# A minibinder against an Asgard NUDIX hydrolase

Our target was a NUDIX hydrolase from the Asgard group, possibly one domain of the protein: MWWYSLYLAVDGILFREGEVLLIRRAGRTFHNYWALPGGRVEEGETVEEALIREIKEEVGVNAIPAAILGVYSNPERDPRGHTISIVFICNFSGEPSAGSDAAMCQLVSLSKALTLPLAFDHHQILTNFKRWLTTKETFWSTKVK

Our starting design was this 63-residue minibinder: DDDFDDEESFEVMIQRLRKKAEEKGVSPEEAERIIDEARRAWESGDLAAAFEILIRALKRLSQ

In silico complex, binder last:
């Protein structure tokens, strides 16, 4: 494997009036699954800069980070390679539109989102977000599964 | 996805499937049968199907 095969990513829960913004994946892994918009942190970026950049690129809106839901670091969460994600809860401005990297994007109710085929550990992330709406607790992932 | 090479990802996922199957007591023969199905999809050019076969197997073994 790789000498430094550990990646840092960010994902955004863009939440407005009971709805979250999801993308439909166009790539080969998890093809046609739904996912939170996000991507890798690049050299020279803070995590919030990476989040804002990825959200603008993928769904065309201006993300306004409001909180960190948690850190998701189970080594198996991305089957392609060890990836840690810092997950933000965001307000946003602008009208969502799918960018070049996503097949589509859509605002869906949180209850609907939890019924969709979600990529990676995003079902767990949204389940935790549902709890955060009442408890405001933060989450950090474990190896337990 | 833009961050990972498809061929490298496919091999990593195969290695993870073998490891998880061993941890869960699934026979090597069963694991290799699933891997062979995924390889046939890959060789036919249906990379999305190949990955889906491996993803489904990994999800079943994680429960």
């Amino acid at each position: 494997m790789w000498w430094y095969s550990l990646y840092l990513a960010v994902d955004g829960i863009l939440f407005r009036e009971g709805e979250v913004l999801l993308i439909r994946r166009a790539g080969r892994t998890f093809h046609n699954y739904w996912a939170l918009p996000g991507g890798r942190v690049e050299e020279g970026e803070t995590v919030e800069e990476a989040l804002i950049r990825e959200i603008k690129e993928e769904v065309g809106v201006n993300a306004i980070p409001a909180a960190i839901l948690g850190v998701y670091s189970n080594p198996e969460r991305d089957p392609r390679g060890h990836t840690i994600s810092i997950v933000f809860i965001c307000n946003f401005s602008g009208e969502p539109s799918a960018g070049s990297d996503a097949a589509m994007c859509q605002l869906v109710s949180l209850s609907k989102a939890l019924t969709l085929p979600l990529a990676f550990d995003h079902h767990q992330i949204l389940t935790n977000f549902k709890r955060w709406l009442t408890t405001k607790e933060t989450f950090w992932s474990t190896k337990v599964k | 996805d833009d961050d990972f090479d498809d061929e490298e990802s496919f091999e990593v996922m195969i290695q993870r499937l073998r490891k998880k199957a061993e941890e869960k007591g699934v026979s090597p023969e069963e694991a290799e049968r699933i891997i062979d199905e995924a390889r046939r999809a890959w060789e036919s050019g249906d990379l999305a199907a190949a990955f889906e076969i491996l993803i489904r197997a990994l999800k079943r073994l994680s429960q």

The structures were computed, and every verdict on binding was a prediction from a modelled interface, with nothing measured.

Let's begin with the site. One stretch of the target offered R25, R28, T29, F30, H31 and Y33, and another was a loop carrying E76, D78, P79, R80 and G81. The binder's helix 3 lay along the first through L47, A48, F51, E52 and I55. Its helix 1 met the second through S9, M13, R16 and K20. In its acidic N-terminal loop, D1 and D3 paired with target arginines, while F4 rested against target Y7, R80 and G81.

A script chose the replacements, and each step was built on the best design so far and compared with it.

## The helices beside target R28, T29 and R80

The first step was V12N+I14K+F51Y, and what it did to predicted binding was reduce it. On helix 1, V12 had only grazed target P79 and R80, whereas asparagine hydrogen-bonded to the R80 backbone. Binder position 14 had no stable contact before or after. On helix 3, tyrosine lay against target R28 and T29, as F51 had. These contacts did not explain the loss.

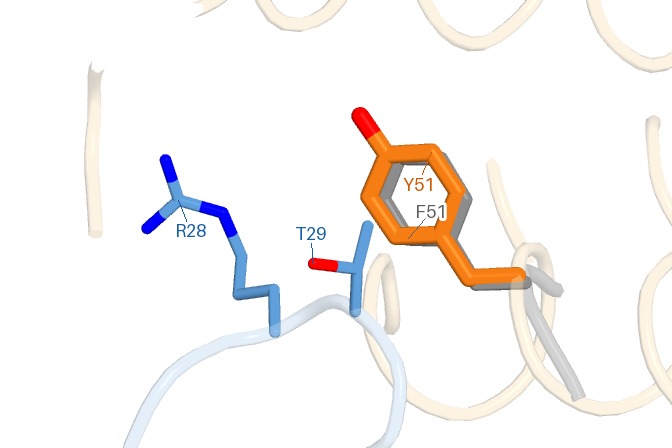
F51Y beside target R28 and T29, with the old side chain gray, the new one orange and the target's residues blue. Only one of the repeated predictions is pictured each time, with dashes for its possible hydrogen bonds; the text follows the consensus of the predictions, so the two can differ.

Introduced into the starting binder, V12N+E23R+F51Y was a large setback for modelled binding. Arginine at binder position 23 turned a like-charge encounter with target E76 into a salt bridge, which sounds attractive. But N12 now only brushed target R80, and binder D3 lost its salt bridge to target R40. The local repair may have been outweighed elsewhere.

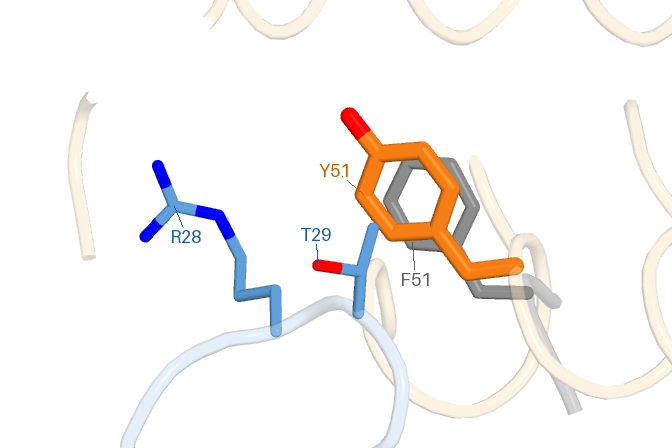
F51Y with target R28 and T29.

The computed binding call for M13V+F51Y+L58I was a large loss. Binder M13 had rested on target P79 and R80, and L58 had skimmed P79. The variant could not be placed reliably, leaving no new contacts to read. A short, branched valine may have lacked methionine's reach, although any of the replacements could have contributed.

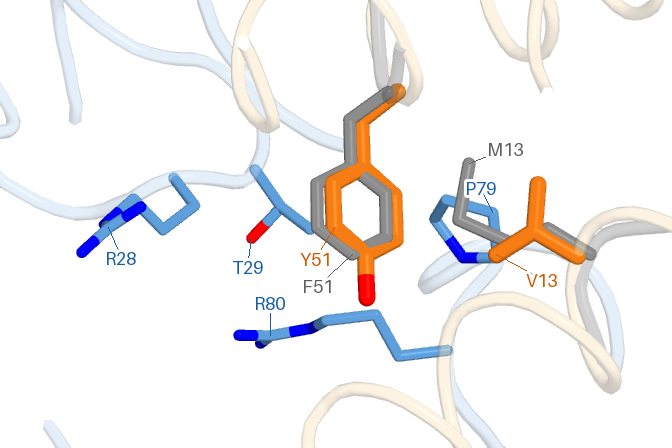
F51Y and M13V, laid onto the earlier design's pose, with target R28, T29, P79 and R80.

What I14K+F51Y did to predicted binding was lower it. Binder K14 again found no lasting partner, and Y51 stayed against target R28 and T29. So the first step's other two replacements were unfavorable even without V12N. Perhaps the tyrosine hydroxyl was costly to bury, or lysine disturbed the binder's own packing; the contacts could not tell us.

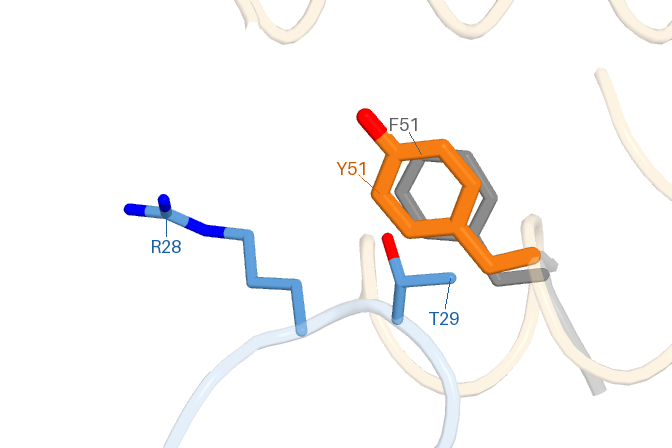
F51Y next to target R28 and T29.

## The target's loops around P79 and H31

In the same starting binder, R16L+F51Y was a major setback for expected binding. On helix 1, R16 had hydrogen-bonded to the backbone of target P75 and D78 and leaned on P79 and G81. A leucine side chain cannot make those bonds, but with no dependable pose and F51Y also present, we could not assign it the blame.

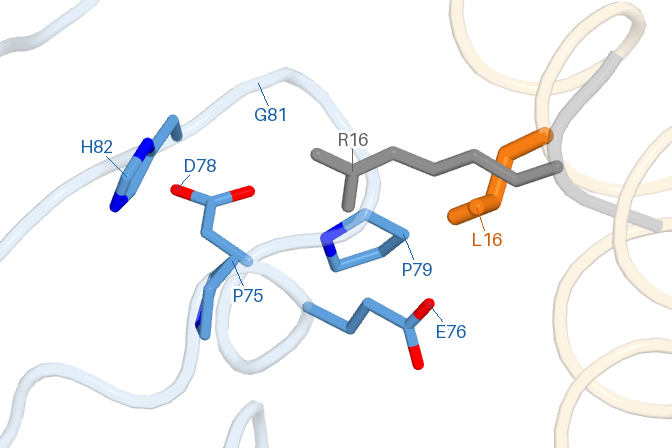
R16L with target P75, E76, D78, P79, G81 and H82.

For A48F+L58F, the predicted binding call was a loss. Both helix 3 rings made more contact: F48 reached target R28 as well as H31, and F58 settled against target P79, which leucine had hardly reached. Meanwhile, binder F4 lost touch with target G81. The added bulk may have shifted how the binder sat.

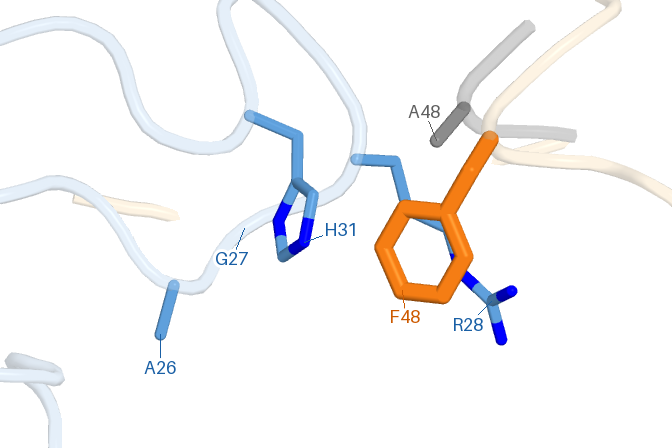
A48F with target A26, G27, R28 and H31.

What V12N+R16L+A48P did to modelled binding was improve it, making this the best design so far. Binder N12 hydrogen-bonded to the target's R80 backbone and touched W2. L16 traded arginine's hydrogen bonds for packing against target W2, E76 and P79, and P48 met target R28 as well as H31. Binder D1 lost its salt bridge to target R25. Notice that V12N and R16L had both appeared in losing variants, always alongside F51Y. The credit belonged to the combination, and all three replacements were carried forward.

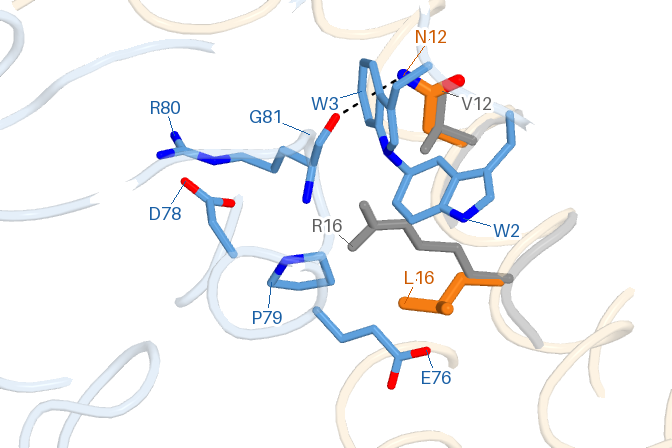
R16L and V12N with target residues including W2, E76, P79 and R80.

Introduced into this new binder, D2F+N12L+F51N was a severe setback for predicted binding. No trustworthy pose emerged. Binder D2 had held no steady contact, but N12L removed the amide that bonded to target R80, and F51N removed the ring covering target R28 and T29. Either could plausibly have loosened a helix's hold.

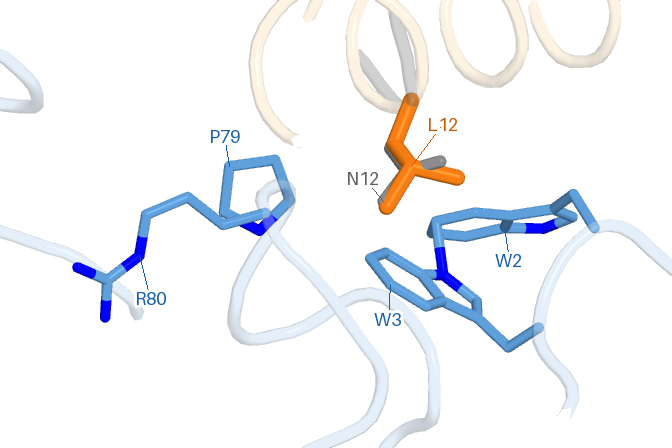
N12L, laid onto the earlier design's pose, with target W2, W3, P79 and R80.

## The binder's N-terminal loop and the adjoining helix

The computed binding call for F4Y+P48E was essentially no change, so neither replacement was kept. In the binder's loop, tyrosine retained packing against target Y7, R40 and R80, gave up G81, and hydrogen-bonded to D78 and T83. Binder E48 kept proline's partners and added a hydrogen bond to target H31, while M13 reached target T29. The new bonds may only have repaid the cost of taking polar groups out of water.

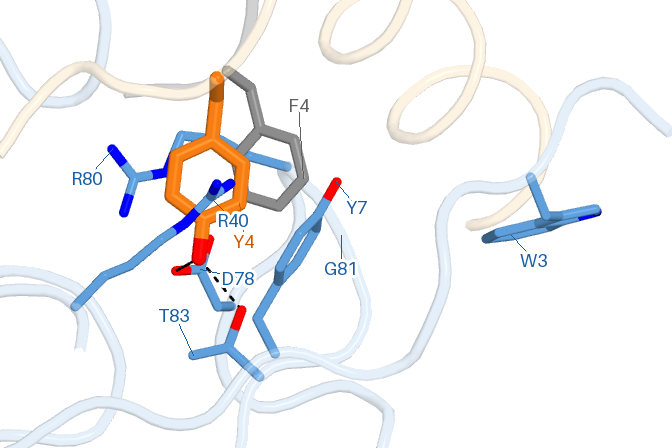
F4Y with target residues including Y7, R40, D78, R80 and T83.

What D6N+K19E+P48Q did to expected binding was cut it sharply. The variant had no reliable placement. On helix 1, D6N removed the charge that had paired with target R28, and K19E put an acid near target E76. P48Q also replaced the proline against target R28 and H31. Poorer charge matching was a reasonable, unproven explanation.

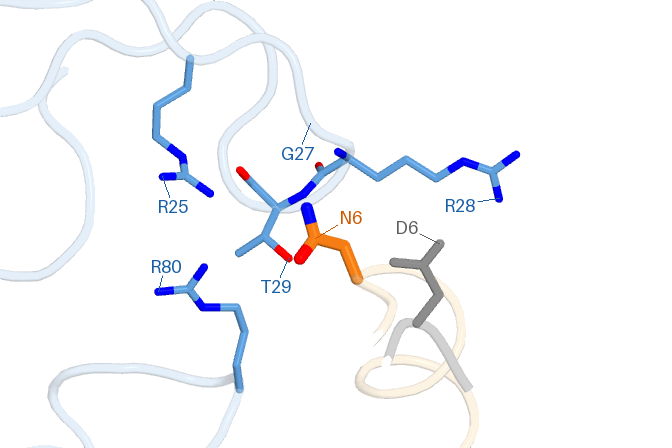
D6N with target R25, G27, R28, T29 and R80.

Made in the best design so far, D1E+F4V+L16V was a large setback for modelled binding. Binder F4 had nestled among target Y7, R40, R80 and G81, and L16 against target W2, E76 and P79. Neither valine held a steady contact, which suggested that both were too short. Binder position 1 merely exchanged acidic neighbors, target E54 and E58 for D101.

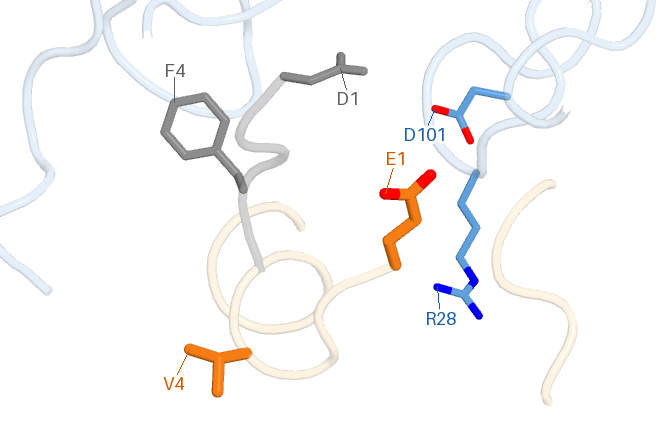
D1E and F4V, with the old binder laid onto the new pose, beside target R28 and D101.

For S9A+K59Q, the predicted binding call was a gain, and both replacements joined the best design so far. Alanine on helix 1 sat against target R80 as serine had, and glutamine on helix 3, like lysine, only grazed target Y33. The contacts therefore offered no explanation. Alanine favors helices and is easier to bury than serine, which may have helped, but neither replacement was tried alone.

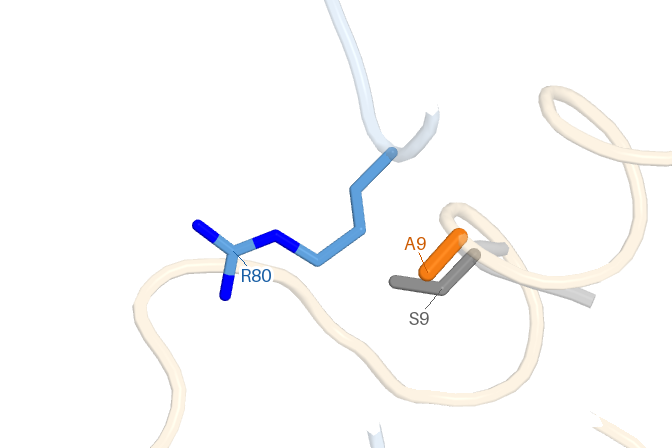
S9A beside target R80.

What D6M+P48D did to computed binding was reduce it greatly. Binder M6 still touched target R28 but lost the salt bridge, while D48 formed one with that arginine in place of proline's packing against R28 and H31. Binder D1 gained polar contacts with target R25, T29 and R80, yet E52 let go of target Y33. Moving the acid may have pulled helix 3 out of position.

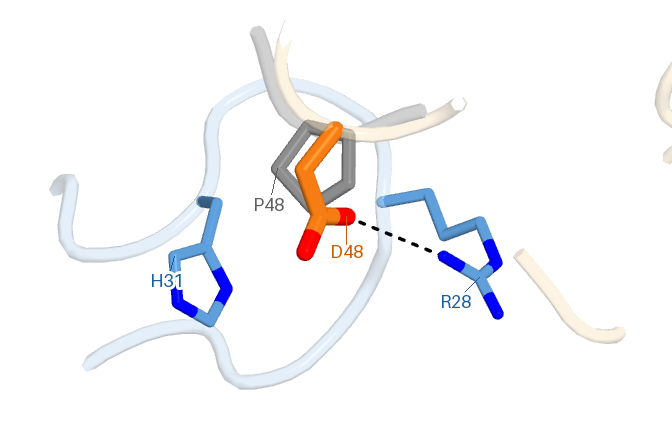
P48D with target R28 and H31.

Introduced into the best design so far, D1K+F4Y+E52W was a heavy setback for predicted binding. Binder K1 left target D101 for salt bridges with E54 and E57, and Y4 kept its ring contacts while hydrogen-bonding to target T83 and the G81 backbone. On helix 3, however, tryptophan scarcely met target Y33, where E52 had both packed and hydrogen-bonded. That loss, or a displaced loop, may have outweighed the additions.

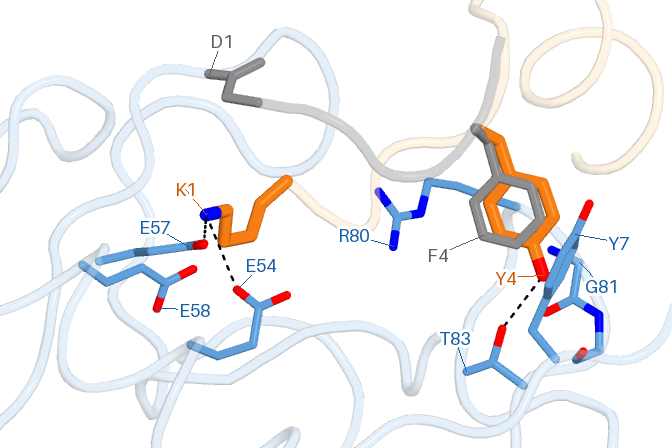
F4Y and D1K with target residues including Y7, E54, E57, R80, G81 and T83.

The modelled binding call for F4E+E8D+L58P was a large loss, and no convincing pose was found. Binder E8 and L58 had made only glancing contacts, but F4E put a charge where a ring had lain against target Y7, R80 and G81. Proline at position 58 could also have broken helix 3.

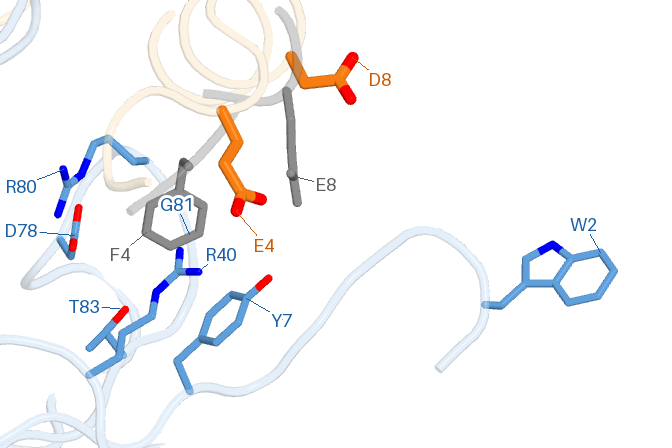
F4E and E8D with target residues including Y7, R40, R80 and G81.

## Helix 3 along target T29, F30 and Y33

What F51H+E52W did to predicted binding was weaken it greatly. Binder H51 stayed on target R28 and T29 and added a hydrogen bond to T29, but W52 again hardly reached target Y33. Elsewhere, binder D1 paired with target R25 and R80, and I55 reached target P79, while M13 came off target R80. Suspicion of E52W grew, though it was never isolated.

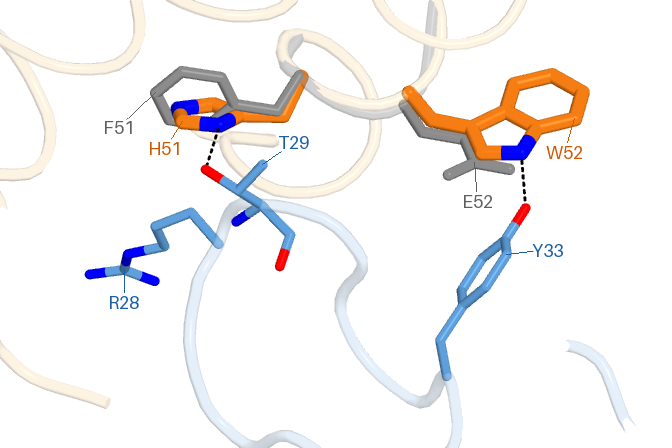
F51H and E52W with target R28, T29 and Y33.

Placed in the same binder, L47V+I55H was a major setback for expected binding. Binder position 47 still met target R28, and position 55 still met target F30, so the contacts left the drop unexplained. Valine's shorter reach, or polar histidine against a nonpolar ring, might have made the packing poorer.

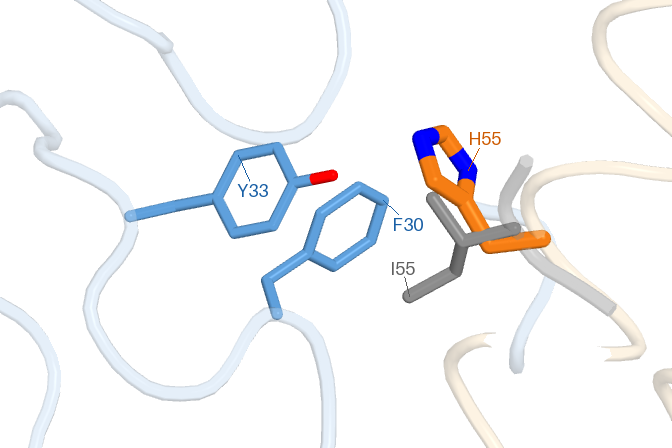
I55H with target F30 and Y33.

The computed binding call for D1K+L16I+I55L was a large loss. Binder K1 gained salt bridges to target E54, E57 and E58, and L55 touched target Y33 as well as F30. But I16 only skimmed target P79, where leucine had covered E76 and P79. Binder N12 and P48 lost their packing against target R80 and R28, respectively, and K19 lost its salt bridge to target E76. The gains at the loop's tip seemed to come with a poorer fit along the helices.

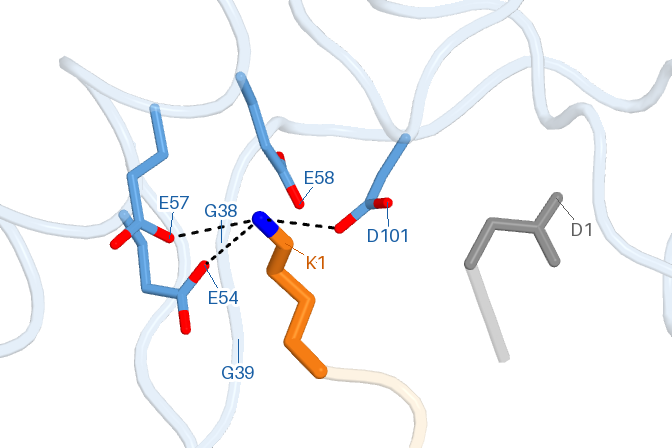
D1K, with the old binder laid onto the new pose, near target E54, E57, E58 and D101.

## The whole interface

The best design overall carried S9A+V12N+R16L+A48P+K59Q, with a confidently modelled interface and better predicted binding than the start: DDDFDDEEAFENMIQLLRKKAEEKGVSPEEAERIIDEARRAWESGDLPAAFEILIRALQRLSQ

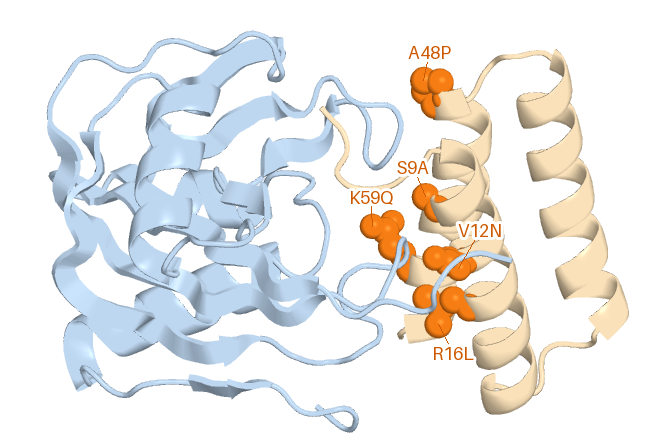
The whole final complex, with the target pale blue, the binder pale orange and the side chains that differ from the start as orange spheres.

So what did this target want from a binder? Because replacements always came in groups, the preferences at single positions remained inferences.

Along the target's E76 to R80 loop, the predictions favored a small alanine at binder position 9, an asparagine at 12 to bond with the backbone, and nonpolar side chains with some reach at 13 and 16. Lysines at 19 and 20 paired with target E76. Near the binder's N terminus, acids at 2 and 6 met the target's arginines, and position 4 suited an aromatic ring against target Y7 and R80.

On helix 3, the predictions favored L47, P48 and F51 around target R28, a hydrogen-bonding E52 at target Y33, and a nonpolar I55 on target F30, with Q59 at the edge.

They disfavored combinations that put valine at 4, 13, 16 or 47, more polar side chains at 51 or 55, or bulky rings at 48, 52 or 58, as well as those that removed the acid at 6. Nor did they reward extra salt bridges or hydrogen bonds when the helices gave up their fit against the target.